How does a small helical protein hold on to a surface where hydrophobic side chains sit right beside positive charges and exposed backbone? This site on a HEAT repeat domain-containing protein from Oscillatoriophycideae poses that problem to a 64-residue minibinder, which has to cover the greasy parts without stranding polar groups away from water. Every structure and effect on binding described here is computed by a prediction model, not measured.

Target sequence: MTIITLEDIAQYRSQLSDLTEAKSALEAIADCEGDLEDAAISLAIQVGQQPDTSDYLDGLAKRCRVALCQDVFKEDLQNNQIAAAVKYLIQGKICPSILATPVVIYAVKQGVNKFCEPLNYQVKSNDN

Starting binder: GKSAREVLDEAKELDEETREKFRKFAEEKSENPEIAGQILEIMEKFYKDPERAEELLKDDGLIN

Predicted complex (target, then binder):
């Protein structure tokens, strides 16, 4: 369960003011009292997806991991700047457009380094 | 078709034949070029560790 604050919502609204899909997603998050998982389920139903359980947002975020963990986004995401990553997910149709905002916020709230850690190269970690 | 593990296990080097096998596998799994590109990137990055590559593809929901 990932709950964001009213202060978080206001900050993200400011960053995403030019994106209609993001405005709609942030309204849903606010309606769910900051609960990202509940908001993602509500938004998915609106666009004809079939969310399964409370793991829906986590699974969707993992599906976006390669995209979100690109070097071009890491510094922004570590500084809680999400607009470029949200636009990228929308333009690439990597997830439903209305879900891009909760996905990126979820990744940020998990911790960008932690979220991206599975993509760190490990081939030589066993034995050289 | 072949599983991700079977395709990864056949790879000894990241030569053109191997890249083509990975690309065909990724495209079979997704018609979205960005998602297929994500599968391909993981396979090319982790091909020397097939168990790790398969685990990451499954954990990320990119394969079953």
């Amino acid at each position: 369960m990932t709950i964001i604050t009213l202060e978080d919502i206001a900050q993200y609204r400011s960053q995403l003011s030019d994106l209609t899909e993001a405005k709609s997603a942030l309204e849903a998050i606010a309606d769910c009292e900051g609960d990202l998982e509940d908001a993602a389920i509500s938004l998915a139903i609106q666009v004809g997806q079939q969310p399964d359980t409370s793991d829906y947002l986590d699974g969707l975020a993992k599906r976006c991991r390669v995209a979100l963990c690109q070097d071009v986004f890491k510094e922004d995401l570590q500084n809680n700047q999400i607009a470029a990553a949200v636009k990228y997910l929308i333009q690439g149709k990597i997830c439903p457009s209305i879900l891009a905002t909760p996905v990126v916020i979820y990744a940020v709230k998990q911790g960008v380094n932690k979220f991206c850690e599975p993509l760190n190269y490990q081939v030589k970690s066993n034995d050289n | 078709g072949k599983s991700a593990r079977e395709v990864l296990d056949e790879a000894k080097e990241l030569d053109e034949e191997t890249r083509e096998k990975f690309r065909k596998f990724a495209e079979e799994k997704s018609e979205n070029p960005e998602i297929a590109g994500q599968i391909l990137e993981i396979m090319e990055k982790f091909y020397k560790d097939p168990e790790r590559a398969e685990e990451l593809l499954k954990d990320d929901g990119l394969i079953n």

The binder begins with helices 3 and 4 against the target. From helix 3, Q38, E41 and I42 gather around target V66, while K45 and F46 reach target L119 and Y121, and E34 meets target Y88, G92 and I94. From helix 4, L56 rests against target P118 and L119, and D60 pairs with target R65. Each trial modifies the best design so far, called the baseline.

Trial 1 makes F46N/L56E/D60E, and predicted binding is sharply reduced. In the baseline, binder F46 and L56 cover the target's hydrophobic P118, L119 and Y121, while D60 lies against target K62 and forms a salt bridge with R65. The variant cannot be placed reliably, so its contacts are unknown. Turning two hydrophobic residues polar is a plausible cause, but the three substitutions cannot be separated here.

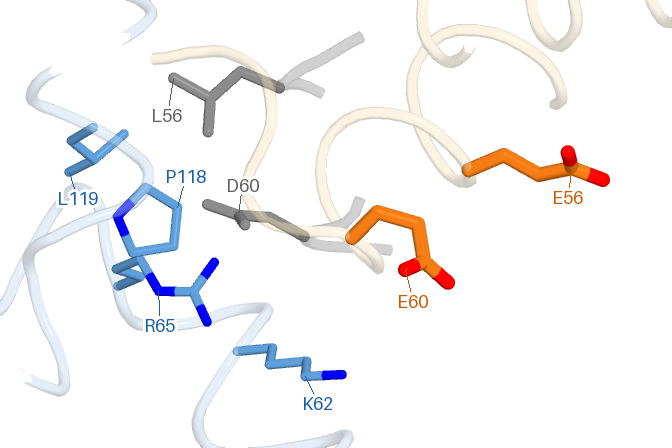
Binder D60E and L56E beside target K62, R65, P118 and L119, with old side chains in gray, new ones in orange and target residues in blue. Dashes in these pictures mark polar contacts in a single prediction; only those that persist from model to model count as bonds in the text.

Trial 2, L56I, ranks worse. The leucine touches target P118 and L119, whereas with isoleucine the model finds no dependable arrangement. The two are equal in size and similarly hydrophobic, which suggests that shape matters: isoleucine branches closer to the backbone and may fit this helical position less well.

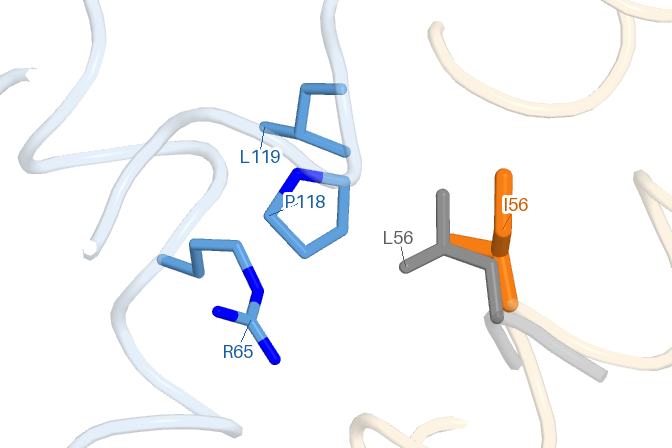
Binder L56I near target R65, P118 and L119.

Trial 3 introduces E34G, and predicted binding is improved. The glutamate in helix 3 hydrogen-bonds to target Y88 and lies against G92 and I94, while glycine only grazes the latter two. Meanwhile binder Q38, a turn along the helix, gains hydrogen bonds to the backbone of target R63, V66 and A67. Removing the side chain may let the helix settle where Q38 can reach them. E34G joins the baseline.

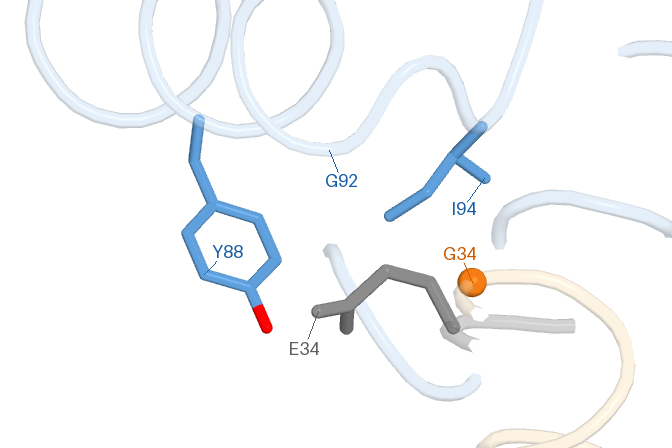
Binder E34G with target Y88, G92 and I94.

With G34M/I35W/K45F, trial 4 is expected to give a much weaker binder. Of these helix 3 residues, I35 sits against target I94, G34 brushes G92 and I94, and K45 now makes only glancing contact with L119 and Y121. No trustworthy pose emerges for the variant. Added bulk at 34 and 35 could crowd the target around I94, although K45F may share the blame.

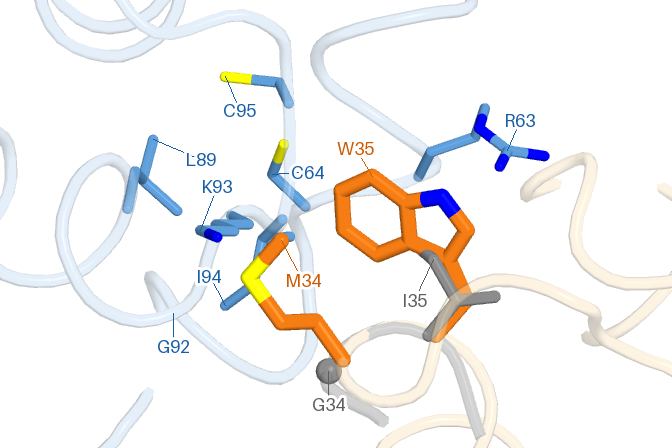
Binder G34M and I35W laid onto the earlier design's pose, near target residues including R63, G92, K93 and I94.

Trial 5 tests Q38K, which ranks far worse. The binder's glutamine bonds to the backbone of target R63, V66 and A67, and with lysine the binding mode becomes uncertain. An amide can both donate and accept hydrogen bonds. Lysine only donates, and would bring a positive charge toward an already basic stretch, so it is probably a poor match on both counts.

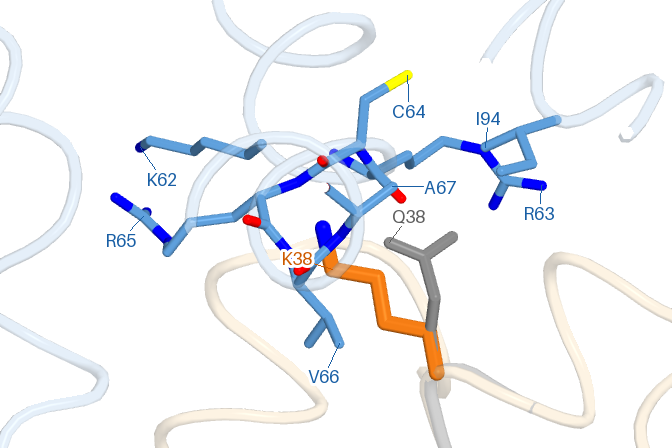
Binder Q38K overlaid on the earlier design's pose, with target K62 through A67 and I94.

In trial 6, E55K leaves predicted binding essentially unchanged. Neither side chain at this helix 4 position keeps in contact with the target, which is presumably why even a charge reversal is tolerated. The baseline retains E55.

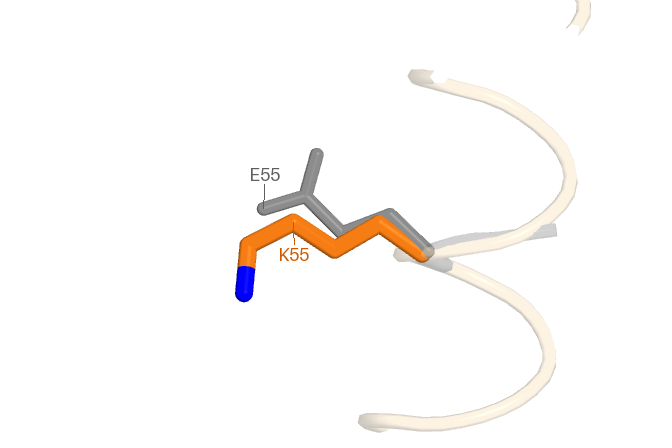
Binder E55K, with no target residue close enough to be drawn.

Trial 7, R52M, ranks about level with the baseline. The arginine in helix 4 hydrogen-bonds to the backbone of target P118. Methionine instead leans on target Y121, and binder F46 and K48 pick up contact with target V123. This looks like an even trade of a polar bond for nonpolar contact, and it is not carried forward.

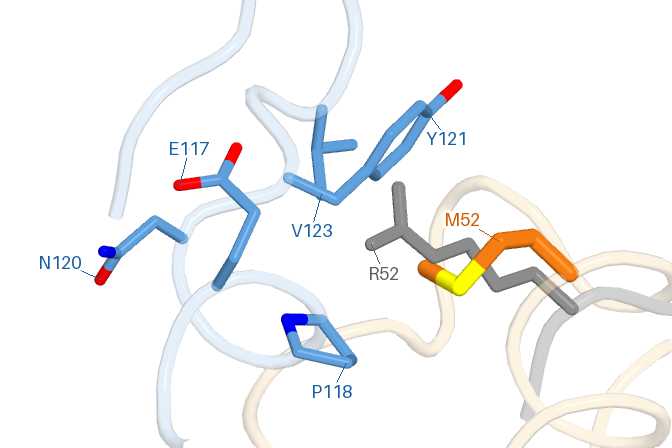
Binder R52M among target E117, P118, N120, Y121 and V123.

Trial 8 combines R23K/E41Y/E55K, and the result is expected to be a stronger binder. Positions 23, in helix 2, and 55 have no lasting target contact before or after, and E55K alone made little difference. Position 41 touches target V66 in both versions, but an aromatic ring should suit a valine better than a carboxylate does. E41Y is therefore the likeliest contributor, though it is not tested alone. All three substitutions enter the baseline.

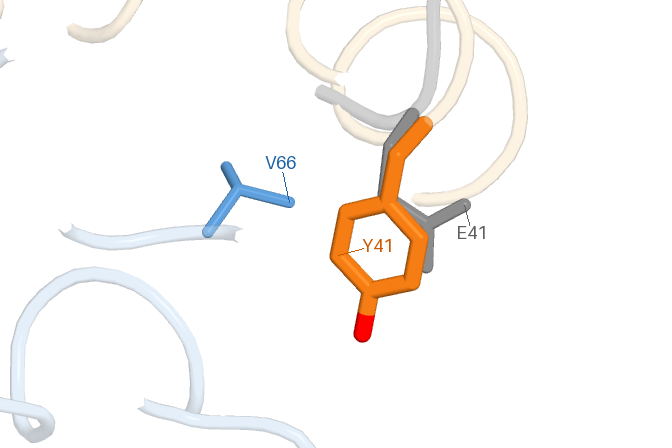
Binder E41Y next to target V66.

Trial 9 makes I35E/F46K/K55E, and predicted binding falls steeply. Binder residue 35 exchanges hydrophobic contact with target I94 for a salt bridge to R63, and residue 46 leaves target L119 for a hydrogen bond to the P118 backbone. Binder K45 also loses its bond to the L119 backbone, while 55 stays out of the interface. The new polar bonds apparently fail to repay the lost packing, perhaps because charged groups are costly to pull out of water.

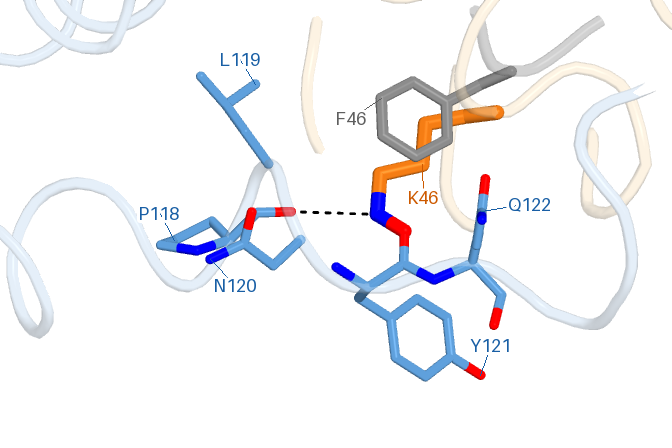
Binder F46K alongside target P118, L119, N120, Y121 and Q122.

N32D, in trial 10, ranks worse. The asparagine, in the loop before helix 3, hydrogen-bonds to the backbone of target K93, whereas aspartate hardly reaches G92 or K93. Binder G61 also loses its backbone bond to target R63, although R52 gains one to the backbone of target N120. Aspartate has nearly the same shape but lacks the amide NH2, so the position seems to need a hydrogen-bond donor.

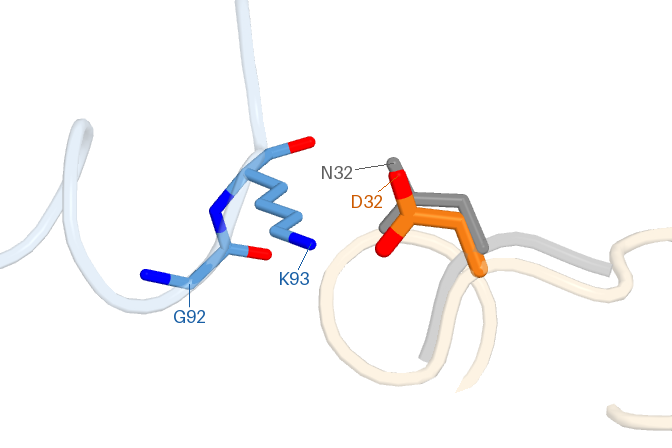
Binder N32D beside target G92 and K93.

Trial 11 brings in R52W, which improves predicted binding. In this baseline, the arginine bonds to the backbone of target P118 and touches Y121. Tryptophan gives up that bond and lies against both rings, while binder K45 loses its bond to the target L119 backbone. Methionine reached only Y121 and brought no gain, so the advantage may come from a broad, flat side chain that spans proline and tyrosine together. R52W is kept.

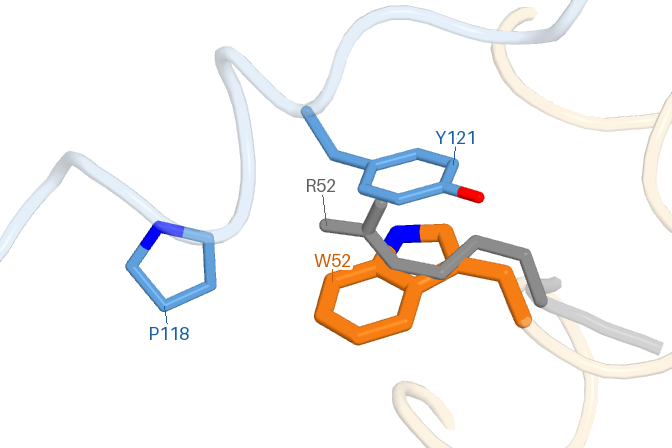
Binder R52W with target P118 and Y121.

Trial 12 tries Y41L and is expected to yield a weaker binder. Both side chains sit against target V66, so the contacts alone do not explain the drop. The result does support a role for tyrosine in trial 8, and suggests that being hydrophobic is not enough at this position.

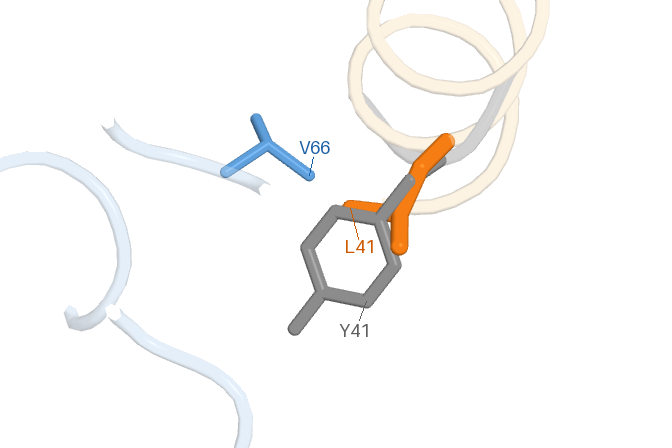
Binder Y41L near target V66.

In trial 13, G61Q greatly reduces predicted binding. The glycine, in the loop after helix 4, uses its backbone to hydrogen-bond with target R63. With glutamine, the model cannot settle on a placement. Glycine can adopt backbone angles and fit spaces that other residues cannot, and either property might be needed here.

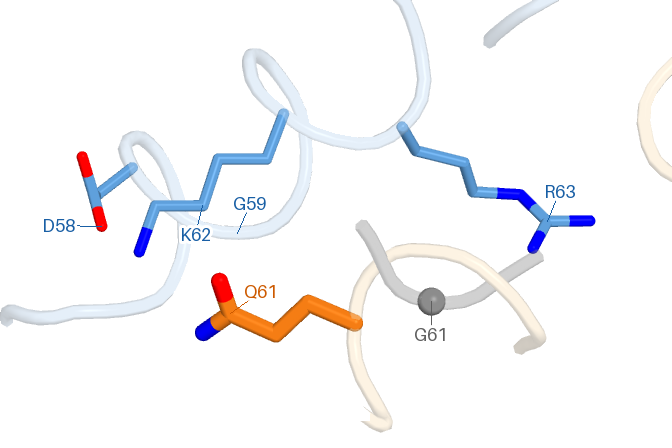
Binder G61Q superimposed on the earlier design's pose, with target D58, G59, K62 and R63.

Trial 14 takes D60E on its own, and it ranks far worse. The aspartate touches target K62, forms a salt bridge with R65 and shares a backbone-to-backbone hydrogen bond with R63. Glutamate preserves the K62 contact and the salt bridge, but the backbone bond disappears. Its extra methylene may hold the two main chains apart, even though the charge is the same.

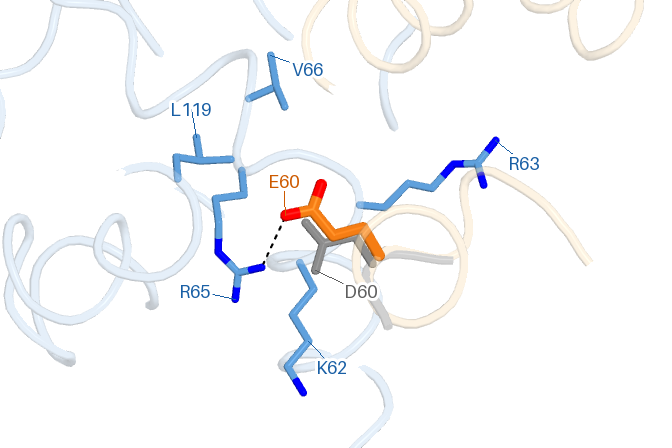
Binder D60E among target K62, R63, R65, V66 and L119.

Trial 15 makes D9E, with predicted binding about the same. The chemical change matches that of trial 14, but here it falls in helix 1, where neither residue engages the target consistently. How conservative a substitution is evidently depends on where it sits. The baseline keeps D9.

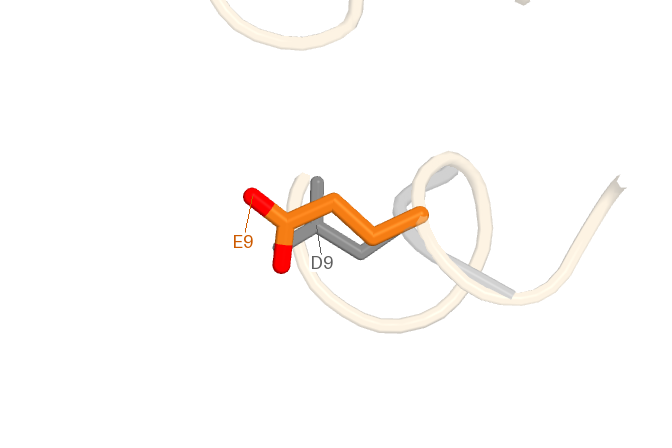
Binder D9E, with no target residue near enough to appear.

Trial 16, K2E/F46G/W52R, is expected to produce a far weaker binder. Binder F46 covers target L119, Y121 and V123, while glycine merely skims Y121. Arginine at 52 still touches target Y121 but replaces packing against P118 with bonds to the backbone of P118 and N120. The binder shifts on the target, and its D49 loses a hydrogen bond to Y121. Position 2 has no stable contact either way. Reversing R52W probably costs something, and removing the F46 ring plausibly adds to it.

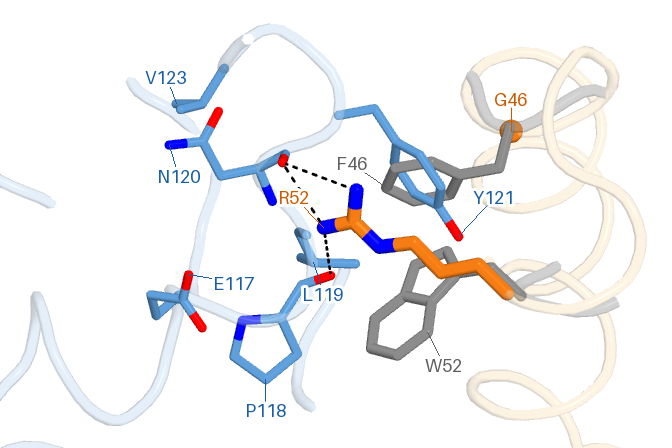
Binder W52R and F46G facing target E117 through Y121 and V123.

The best design overall is the one from trial 11. It carries R23K/E34G/E41Y/R52W/E55K, ranks far better than the start and has a confidently predicted interface.

Final binder: GKSAREVLDEAKELDEETREKFKKFAEEKSENPGIAGQILYIMEKFYKDPEWAEKLLKDDGLIN

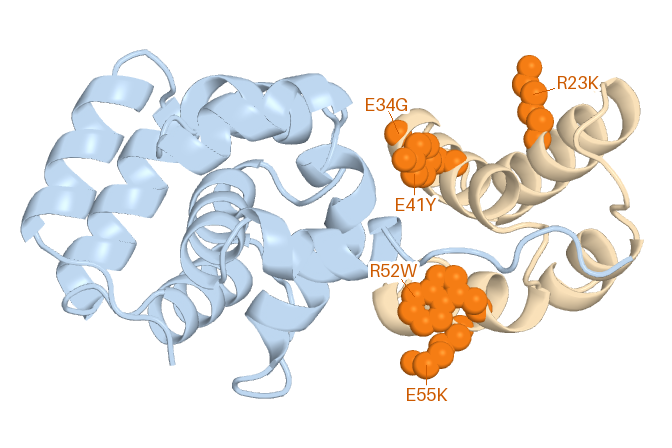
The whole final complex, with the target in pale blue, the binder in pale orange and the side chains that differ from the start as orange spheres.

The predictions favor a binder that covers two hydrophobic areas of this target. Around target P118, L119, Y121 and V123, that means aromatic rings at binder positions 46 and 52 and leucine rather than isoleucine at 56, with D49 adding a hydrogen bond to Y121. At target V66, it means binder I42 and a tyrosine rather than a leucine at 41.

They also favor a close fit to the target's backbone: amides at binder positions 32 and 38, a short aspartate at 60 that pairs with target R65 while its backbone bonds to R63, and glycines at 34 and 61. The things to avoid are charges in place of those amides, a longer acid at 60 and glutamine at 61. Judging only from combined substitutions, bulk at 34 and 35, a charge at 35 or 56, and a polar or tiny residue at 46 are also disfavored.